Mutating a nanobody against a DUF4404 domain-containing protein

The target is a DUF4404 domain-containing protein from Gammaproteobacteria: MNTQILKNSREVLELILREKHDDIDSNTKLKVENLLNQINAELEGKTSSETTKRDILETFGVLLGVLNKGAKFVETILSILNP

The starting nanobody, numbered sequentially along its chain, is: EVQLVESGGGLVQPGRSLTLSCAASGFTVSDYVMGWYRQAPGKQRELVAAIYEESIFYADSVKGRFTISRDNAKNSIYLQMNSLRPEDTALYYCALHVWEIVGGTRRLKAYWGQGTQVTVSS

The predicted pose of the binder on its target:
Amino acid sequence: MNTQILKNSREVLELILREKHDDIDSNTKLKVENLLNQINAELEGKTSSETTKRDILETFGVLLGVLNKGAKFVETILSILNP
Amino acid sequence: EVQLVESGGGLVQPGRSLTLSCAASGFTVSDYVMGWYRQAPGKQRELVAAIYEESIFYADSVKGRFTISRDNAKNSIYLQMNSLRPEDTALYYCALHVWEIVGGTRRLKAYWGQGTQVTVSS
Repeated sequence: MNTQILKNSREVLELILREKHDDIDSNTKLKVENLLNQINAELEGKTSSETTKRDILETFGVLLGVLNKGAKFVETILSILNP
Repeated sequence: EVQLVESGGGLVQPGRSLTLSCAASGFTVSDYVMGWYRQAPGKQRELVAAIYEESIFYADSVKGRFTISRDNAKNSIYLQMNSLRPEDTALYYCALHVWEIVGGTRRLKAYWGQGTQVTVSS
């Protein structure tokens, strides 16, 4: 598994929680928080990369669909870090 | 014509500060994601910080030490670099990011300045 992809994804998810938490509903926020726990477990070697990679893609798909003002910035940063 | 001109680099001792400036022309900086990147010898260019509207991103290696800012009246962005370390030594670039459609596909394009050298050494 590419640990840099996991670390970059964590940085963008933390950005979203820090700056956009008021723009996402509680179910989406929980999904982000659960994914952050999953990414940390993957970085510690406790889970498989295929499970985490799929959940990363799914979660960002949801986030880009619900973020209004912040979607351009998040999509841009994600594209730079995980092309 | 897009132009990005970086300035403010130099040779400084560890622990000191520098302010980098990027003057932009040919576009309005507030309309786009703007970023600072750096490239040390033998390494790939890496994103250091980015700004768009009220949102800011920092690479982990610079959080708490570097501050990106934008001055819309001067059409410029800045990077305040505090507590500089030898590992911050690099050529620093200002970048403009533009989403474009090529053959029906969205892609992210970057425009670069010439860079300004920052050297942190005893």

All structures and outcomes described here are computed predictions rather than measurements.

The first design carries W99R. In the binder's CDR3 loop, Trp99 lies against target Glu75 and Ser79 and hydrogen-bonds to Thr76. Following the mutation, the complex shows greatly impaired predicted binding. No reliable binding geometry emerges. Arginine could in principle pair with Glu75, but charge apparently cannot replace the broad indole ring.

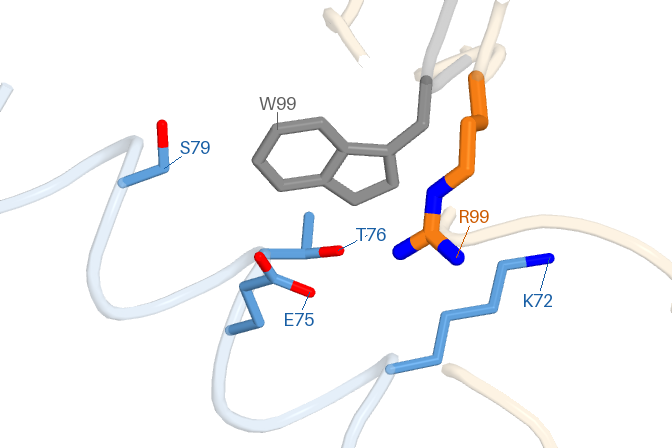
W99R overlaid on the earlier pose, with the old side chain gray, the new one orange, and target Lys72, Glu75, Thr76 and Ser79 blue. Here and below, any dashes link polar atoms that lie close in one sampled model; the discussion ignores those that don't recur across predictions.

F57E changes Phe57 in CDR2, which contacts target Glu11, Phe73, Ile77 and Leu81. When it is introduced into the starting design, predicted binding declines. Glu57 forms a salt bridge with target Arg18, but loses Leu81 and sits near the like-charged Glu11, while binder Leu108 leaves target Ile80. The bridge probably cannot repay the cost of charge in a largely nonpolar patch.

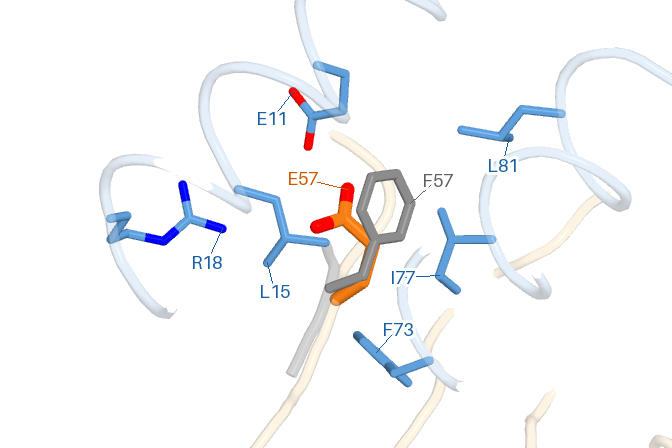
F57E among target Glu11, Arg18, Phe73, Ile77 and Leu81.

W99N puts a small amide in place of the indole that meets target Glu75, Thr76 and Ser79. The predicted outcome is a large loss of binding. The nanobody cannot be placed with confidence, suggesting that hydrogen-bonding ability without the ring's surface is insufficient.

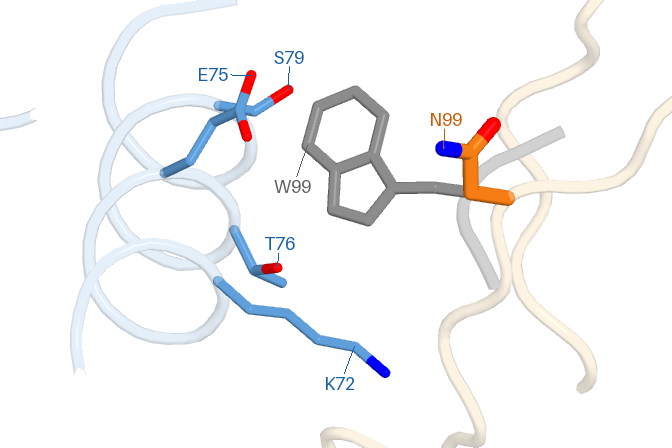
W99N overlaid on the earlier pose near target Glu75, Thr76 and Ser79.

Leu108 in CDR3 rests on target Thr76 and Ile80. With L108S, modelled binding deteriorates sharply versus the starting design. No dependable complex is obtained. Serine is probably too short and polar to cover this part of the target helix.

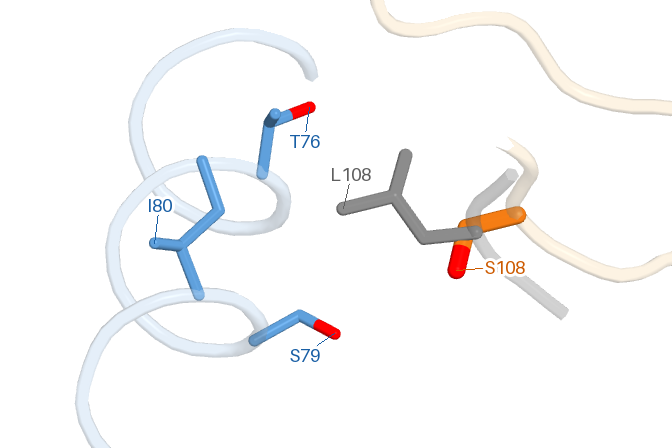
L108S overlaid on the earlier pose near target Thr76, Ser79 and Ile80.

H97F alters His97, another CDR3 residue touching target Thr76 and Ile80. Following this mutation, predicted binding is much weaker. The binder's placement becomes uncertain, perhaps because the site suits histidine's smaller, polar ring.

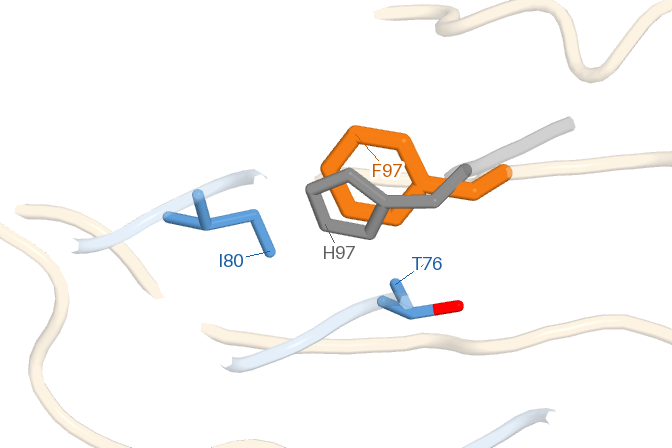
H97F overlaid on the earlier pose beside target Thr76 and Ile80.

E54D shortens Glu54, a CDR2 residue that forms a salt bridge with Lys69 in a target loop. When it is introduced, predicted binding improves. Asp54 keeps the same bridge, so the contacts do not explain the gain, although a shorter side chain may have less flexibility to lose on binding. E54D is carried forward.

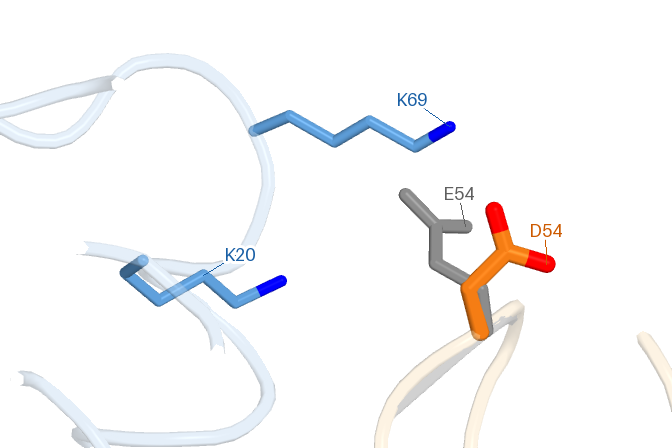
E54D beside target Lys20 and Lys69.

I56T changes Ile56 in CDR2, which in the best design so far only grazes target Leu15, Glu19 and Phe73. The computed outcome is a large loss of binding. Thr56 grazes the same residues, leaving the loss unexplained by contacts. Isoleucine may help support the loop's shape.

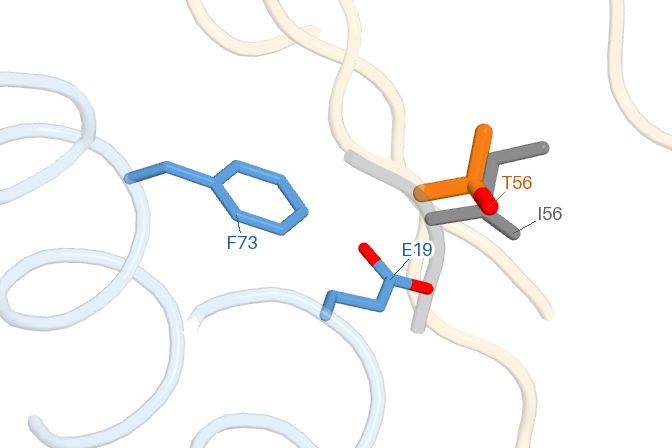
I56T near target Glu19 and Phe73.

Ser55 in CDR2 hydrogen-bonds to target Lys20 and touches Phe73. With S55N, predicted binding falls far below that of the best design so far. The resulting arrangement is unreliable, but a larger polar group may be hard to accommodate beside the nonpolar Phe73.

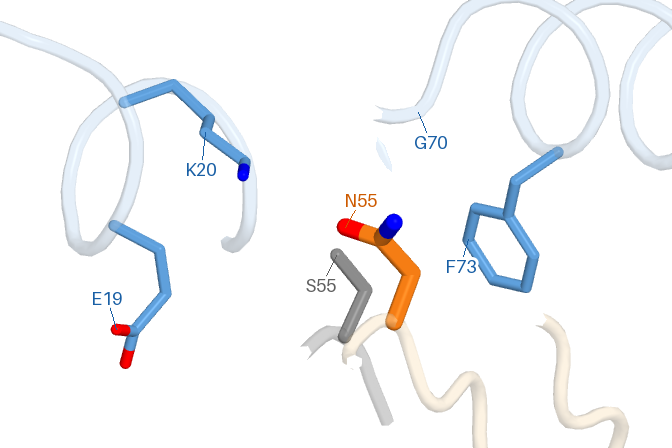
S55N near target Glu19, Lys20, Gly70 and Phe73.

S55M replaces the same serine, removing the hydroxyl near target Lys20 and Phe73. Following this mutation, the complex shows improved predicted binding. Met55 contacts target Leu15, Lys20, Gly70 and Phe73, and binder Asp54 gains a salt bridge to Lys20. A flexible, nonpolar chain seems to fill space that serine leaves open. S55M is kept, giving E54D+S55M.

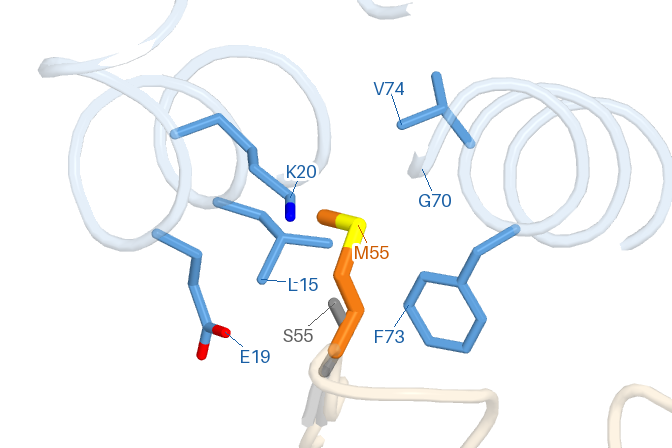
S55M among target Leu15, Lys20, Gly70, Phe73 and Val74.

R106F changes Arg106 in CDR3, the salt-bridge partner of target Glu75. When it enters the best design so far, predicted binding declines steeply. No trustworthy geometry is found. Phenylalanine cannot pair with a carboxylate, so the missing charge is a likely cause.

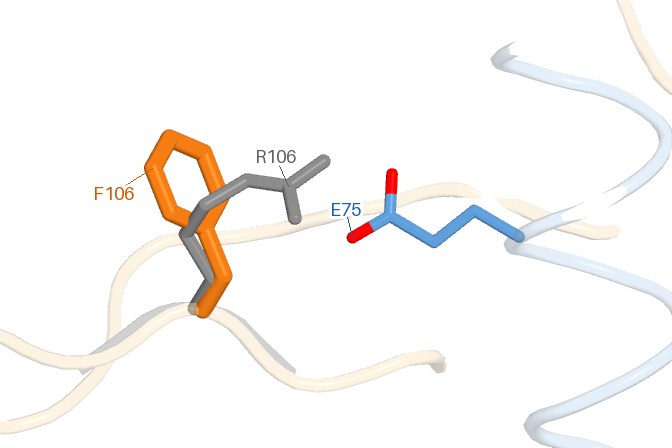
R106F overlaid on the earlier pose beside target Glu75.

Y52R replaces Tyr52 in CDR2, whose ring lies against target Lys72 and Phe73. The outcome for target engagement is a large predicted loss. The binder adopts a different pose, with Arg52 against target Asn82. A long, positive side chain may be unwelcome near Lys72 in the original arrangement.

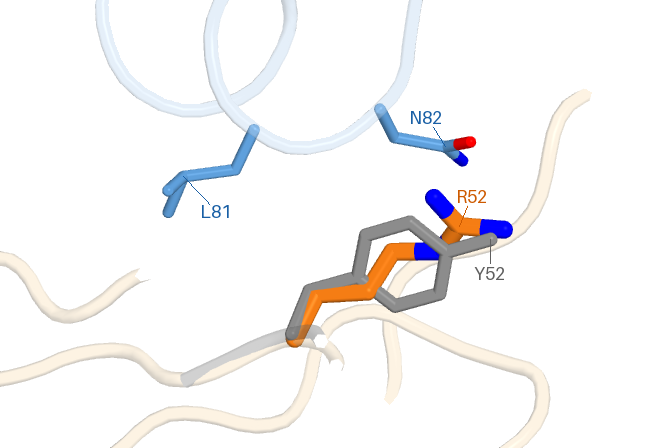
Y52R near target Leu81 and Asn82, with the old binder overlaid on the new pose.

Asp31 in CDR1 makes a backbone hydrogen bond to target Lys72. With D31Y, predicted binding holds about steady. Tyr31 preserves the bond, which presumably depends little on the side chain. The best design so far retains aspartate.

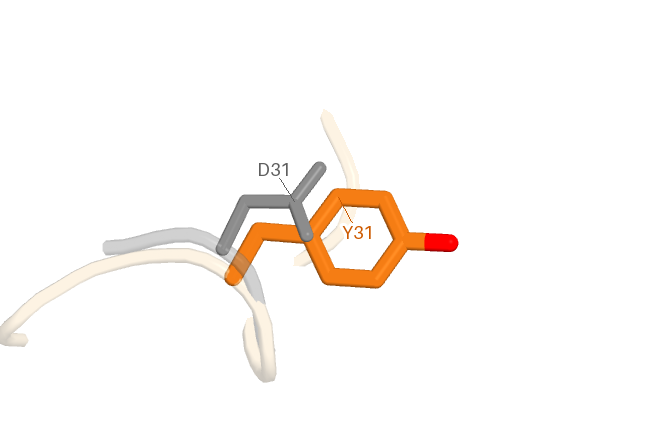
D31Y, with no target residue close enough to be drawn.

Y52L exchanges the ring touching target Lys72 and Phe73 for a branched aliphatic chain. Following the mutation, modelled binding is severely impaired. The pose shifts, and Leu52 meets target Lys69 and Phe73. Binder Glu53 gains a salt bridge to Lys69, but Asp54 loses its bridge to target Lys20, and Met55 loses target Leu15 and Lys20. Leucine's shape seems to unsettle its neighbors.

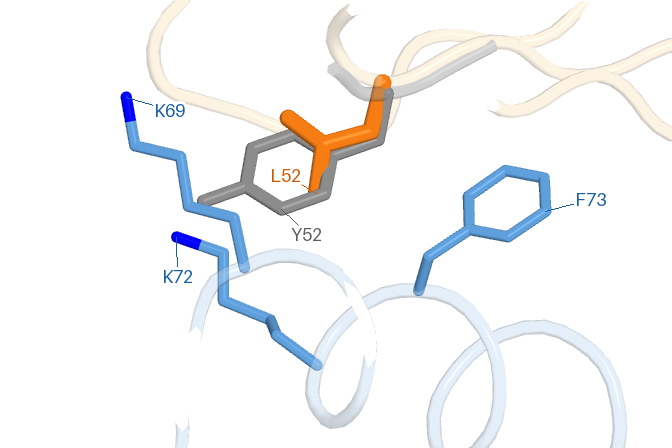
Y52L near target Lys69, Lys72 and Phe73, with the old binder overlaid on the new pose.

F57Y adds a hydroxyl to the ring that contacts target Glu11, Phe73, Ile77 and Leu81. When it is introduced, predicted binding is essentially unchanged. Tyr57 keeps those contacts and hydrogen-bonds to Glu11, while binder Met55 picks up target Glu19. The new bond may only offset the cost of stripping water from the hydroxyl. Phe57 stays.

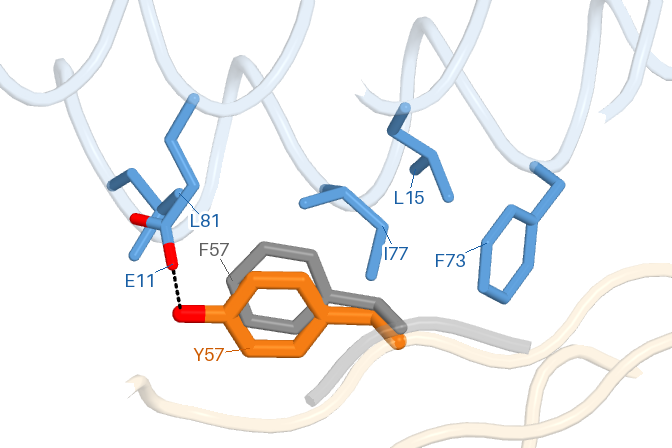
F57Y among target Glu11, Leu15, Phe73, Ile77 and Leu81.

A50F enlarges Ala50 in CDR2, which sits against target Phe73. The predicted outcome is a large drop in binding. The binder has no well-defined placement, probably because a phenyl ring crowds a space suited to a methyl group.

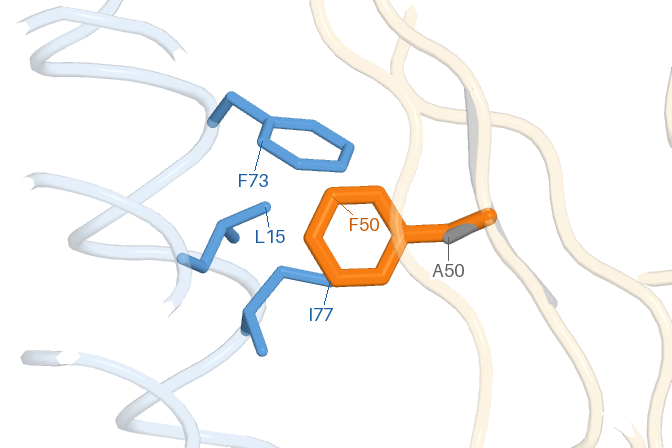
A50F overlaid on the earlier pose near target Leu15, Phe73 and Ile77.

Y52G removes the side chain that lies against target Lys72 and Phe73. With this mutation, predicted binding improves over the best design so far. Gly52 hardly reaches Phe73, but binder Glu53 gains a salt bridge to target Lys69, and Met55 extends to target Val74. Glycine's small size or backbone freedom, which neither arginine nor leucine offers, may let the loop settle more closely. Y52G is carried forward.

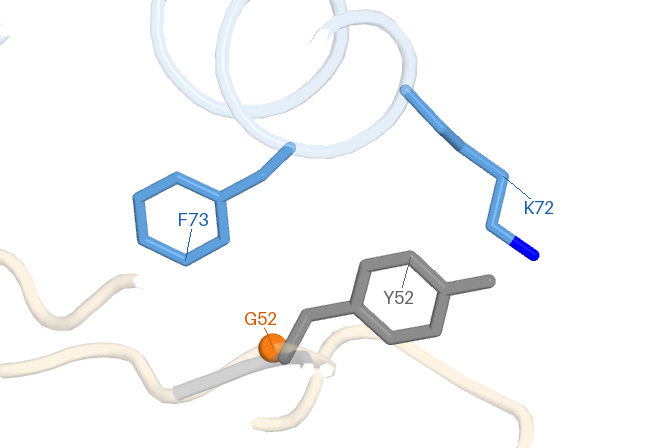
Y52G beside target Lys72 and Phe73.

F57M replaces the ring that now contacts target Glu11, Leu15, Phe73, Ile77 and Leu81. Following the mutation, the complex shows far weaker predicted binding. The pose shifts, Met57 touches target Leu78 instead, and binder framework residues Tyr37 and Leu47 lose target Ile80. Since tyrosine is tolerated here, aromatic shape seems to matter beyond nonpolar character alone.

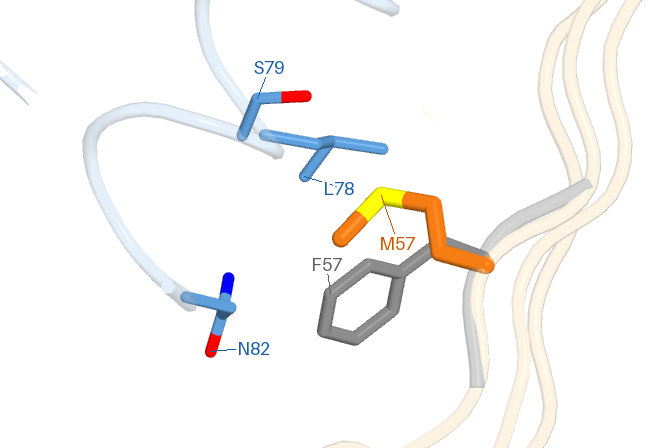
F57M near target Leu78, Ser79 and Asn82, with the old binder overlaid on the new pose.

V33L lengthens Val33 in CDR1, which rests on target Phe73 and Thr76. When it is introduced into the best design so far, predicted binding declines greatly. Leu33 keeps both contacts and adds target Ile77, but binder Glu53 loses its packing and salt bridge with target Lys69. The extra bulk may prop the neighboring loop away.

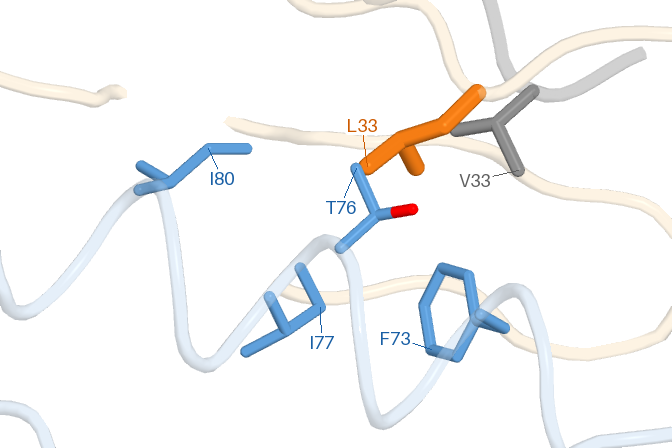
V33L near target Phe73, Thr76, Ile77 and Ile80.

M55W puts an indole where binder Met55 meets target Leu15, Lys20, Gly70, Phe73 and Val74. The computed outcome is a large loss of binding. No convincing complex emerges. Tryptophan is probably too wide and rigid for a site that accepts methionine's slender chain.

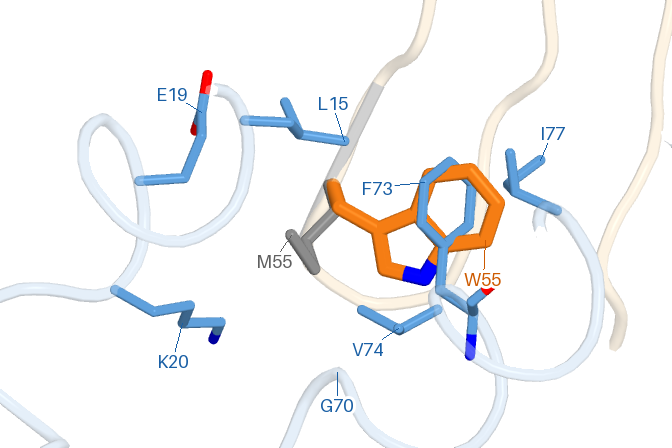
M55W overlaid on the earlier pose among target Leu15, Lys20, Gly70, Phe73 and Val74.

The best design overall is Y52G+E54D+S55M, which has a confidently modelled interface and far better predicted binding than the start. Its sequence is: EVQLVESGGGLVQPGRSLTLSCAASGFTVSDYVMGWYRQAPGKQRELVAAIGEDMIFYADSVKGRFTISRDNAKNSIYLQMNSLRPEDTALYYCALHVWEIVGGTRRLKAYWGQGTQVTVSS

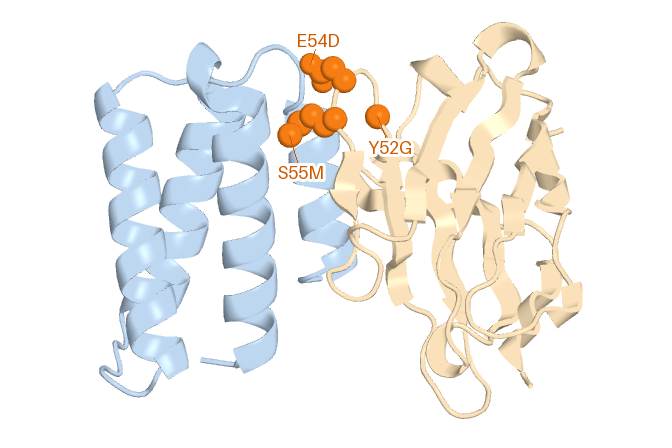
The final complex, with the target pale blue, the binder pale orange, and the side chains changed by Y52G+E54D+S55M as orange spheres.

The predictions favor a binder that covers the target's helical surface around Phe73, Thr76, Ile77 and Ile80 with closely fitted side chains. On the binder, this means phenylalanine or tyrosine at 57, tryptophan at 99, histidine at 97, leucine at 108, and the compact Val33 and Ala50, with framework Tyr37 and Leu47 against target Ile80. In CDR2, they favor glycine at 52, isoleucine at 56, and flexible, nonpolar methionine at 55, reaching toward target Leu15 and Val74. Around this core they favor complementary charges, with binder Glu53, Asp54 and Arg106 paired with target Lys69, Lys20 and Glu75, respectively.

The predictions disfavor added bulk at binder positions 33, 50 and 97, arginine or leucine at 52, asparagine or tryptophan at 55, small polar residues at 56 and 108, and loss of the rings at 57 and 99 or the charge at 106. An added contact is not enough by itself, and each side chain is best judged together with what it lets its neighbors reach.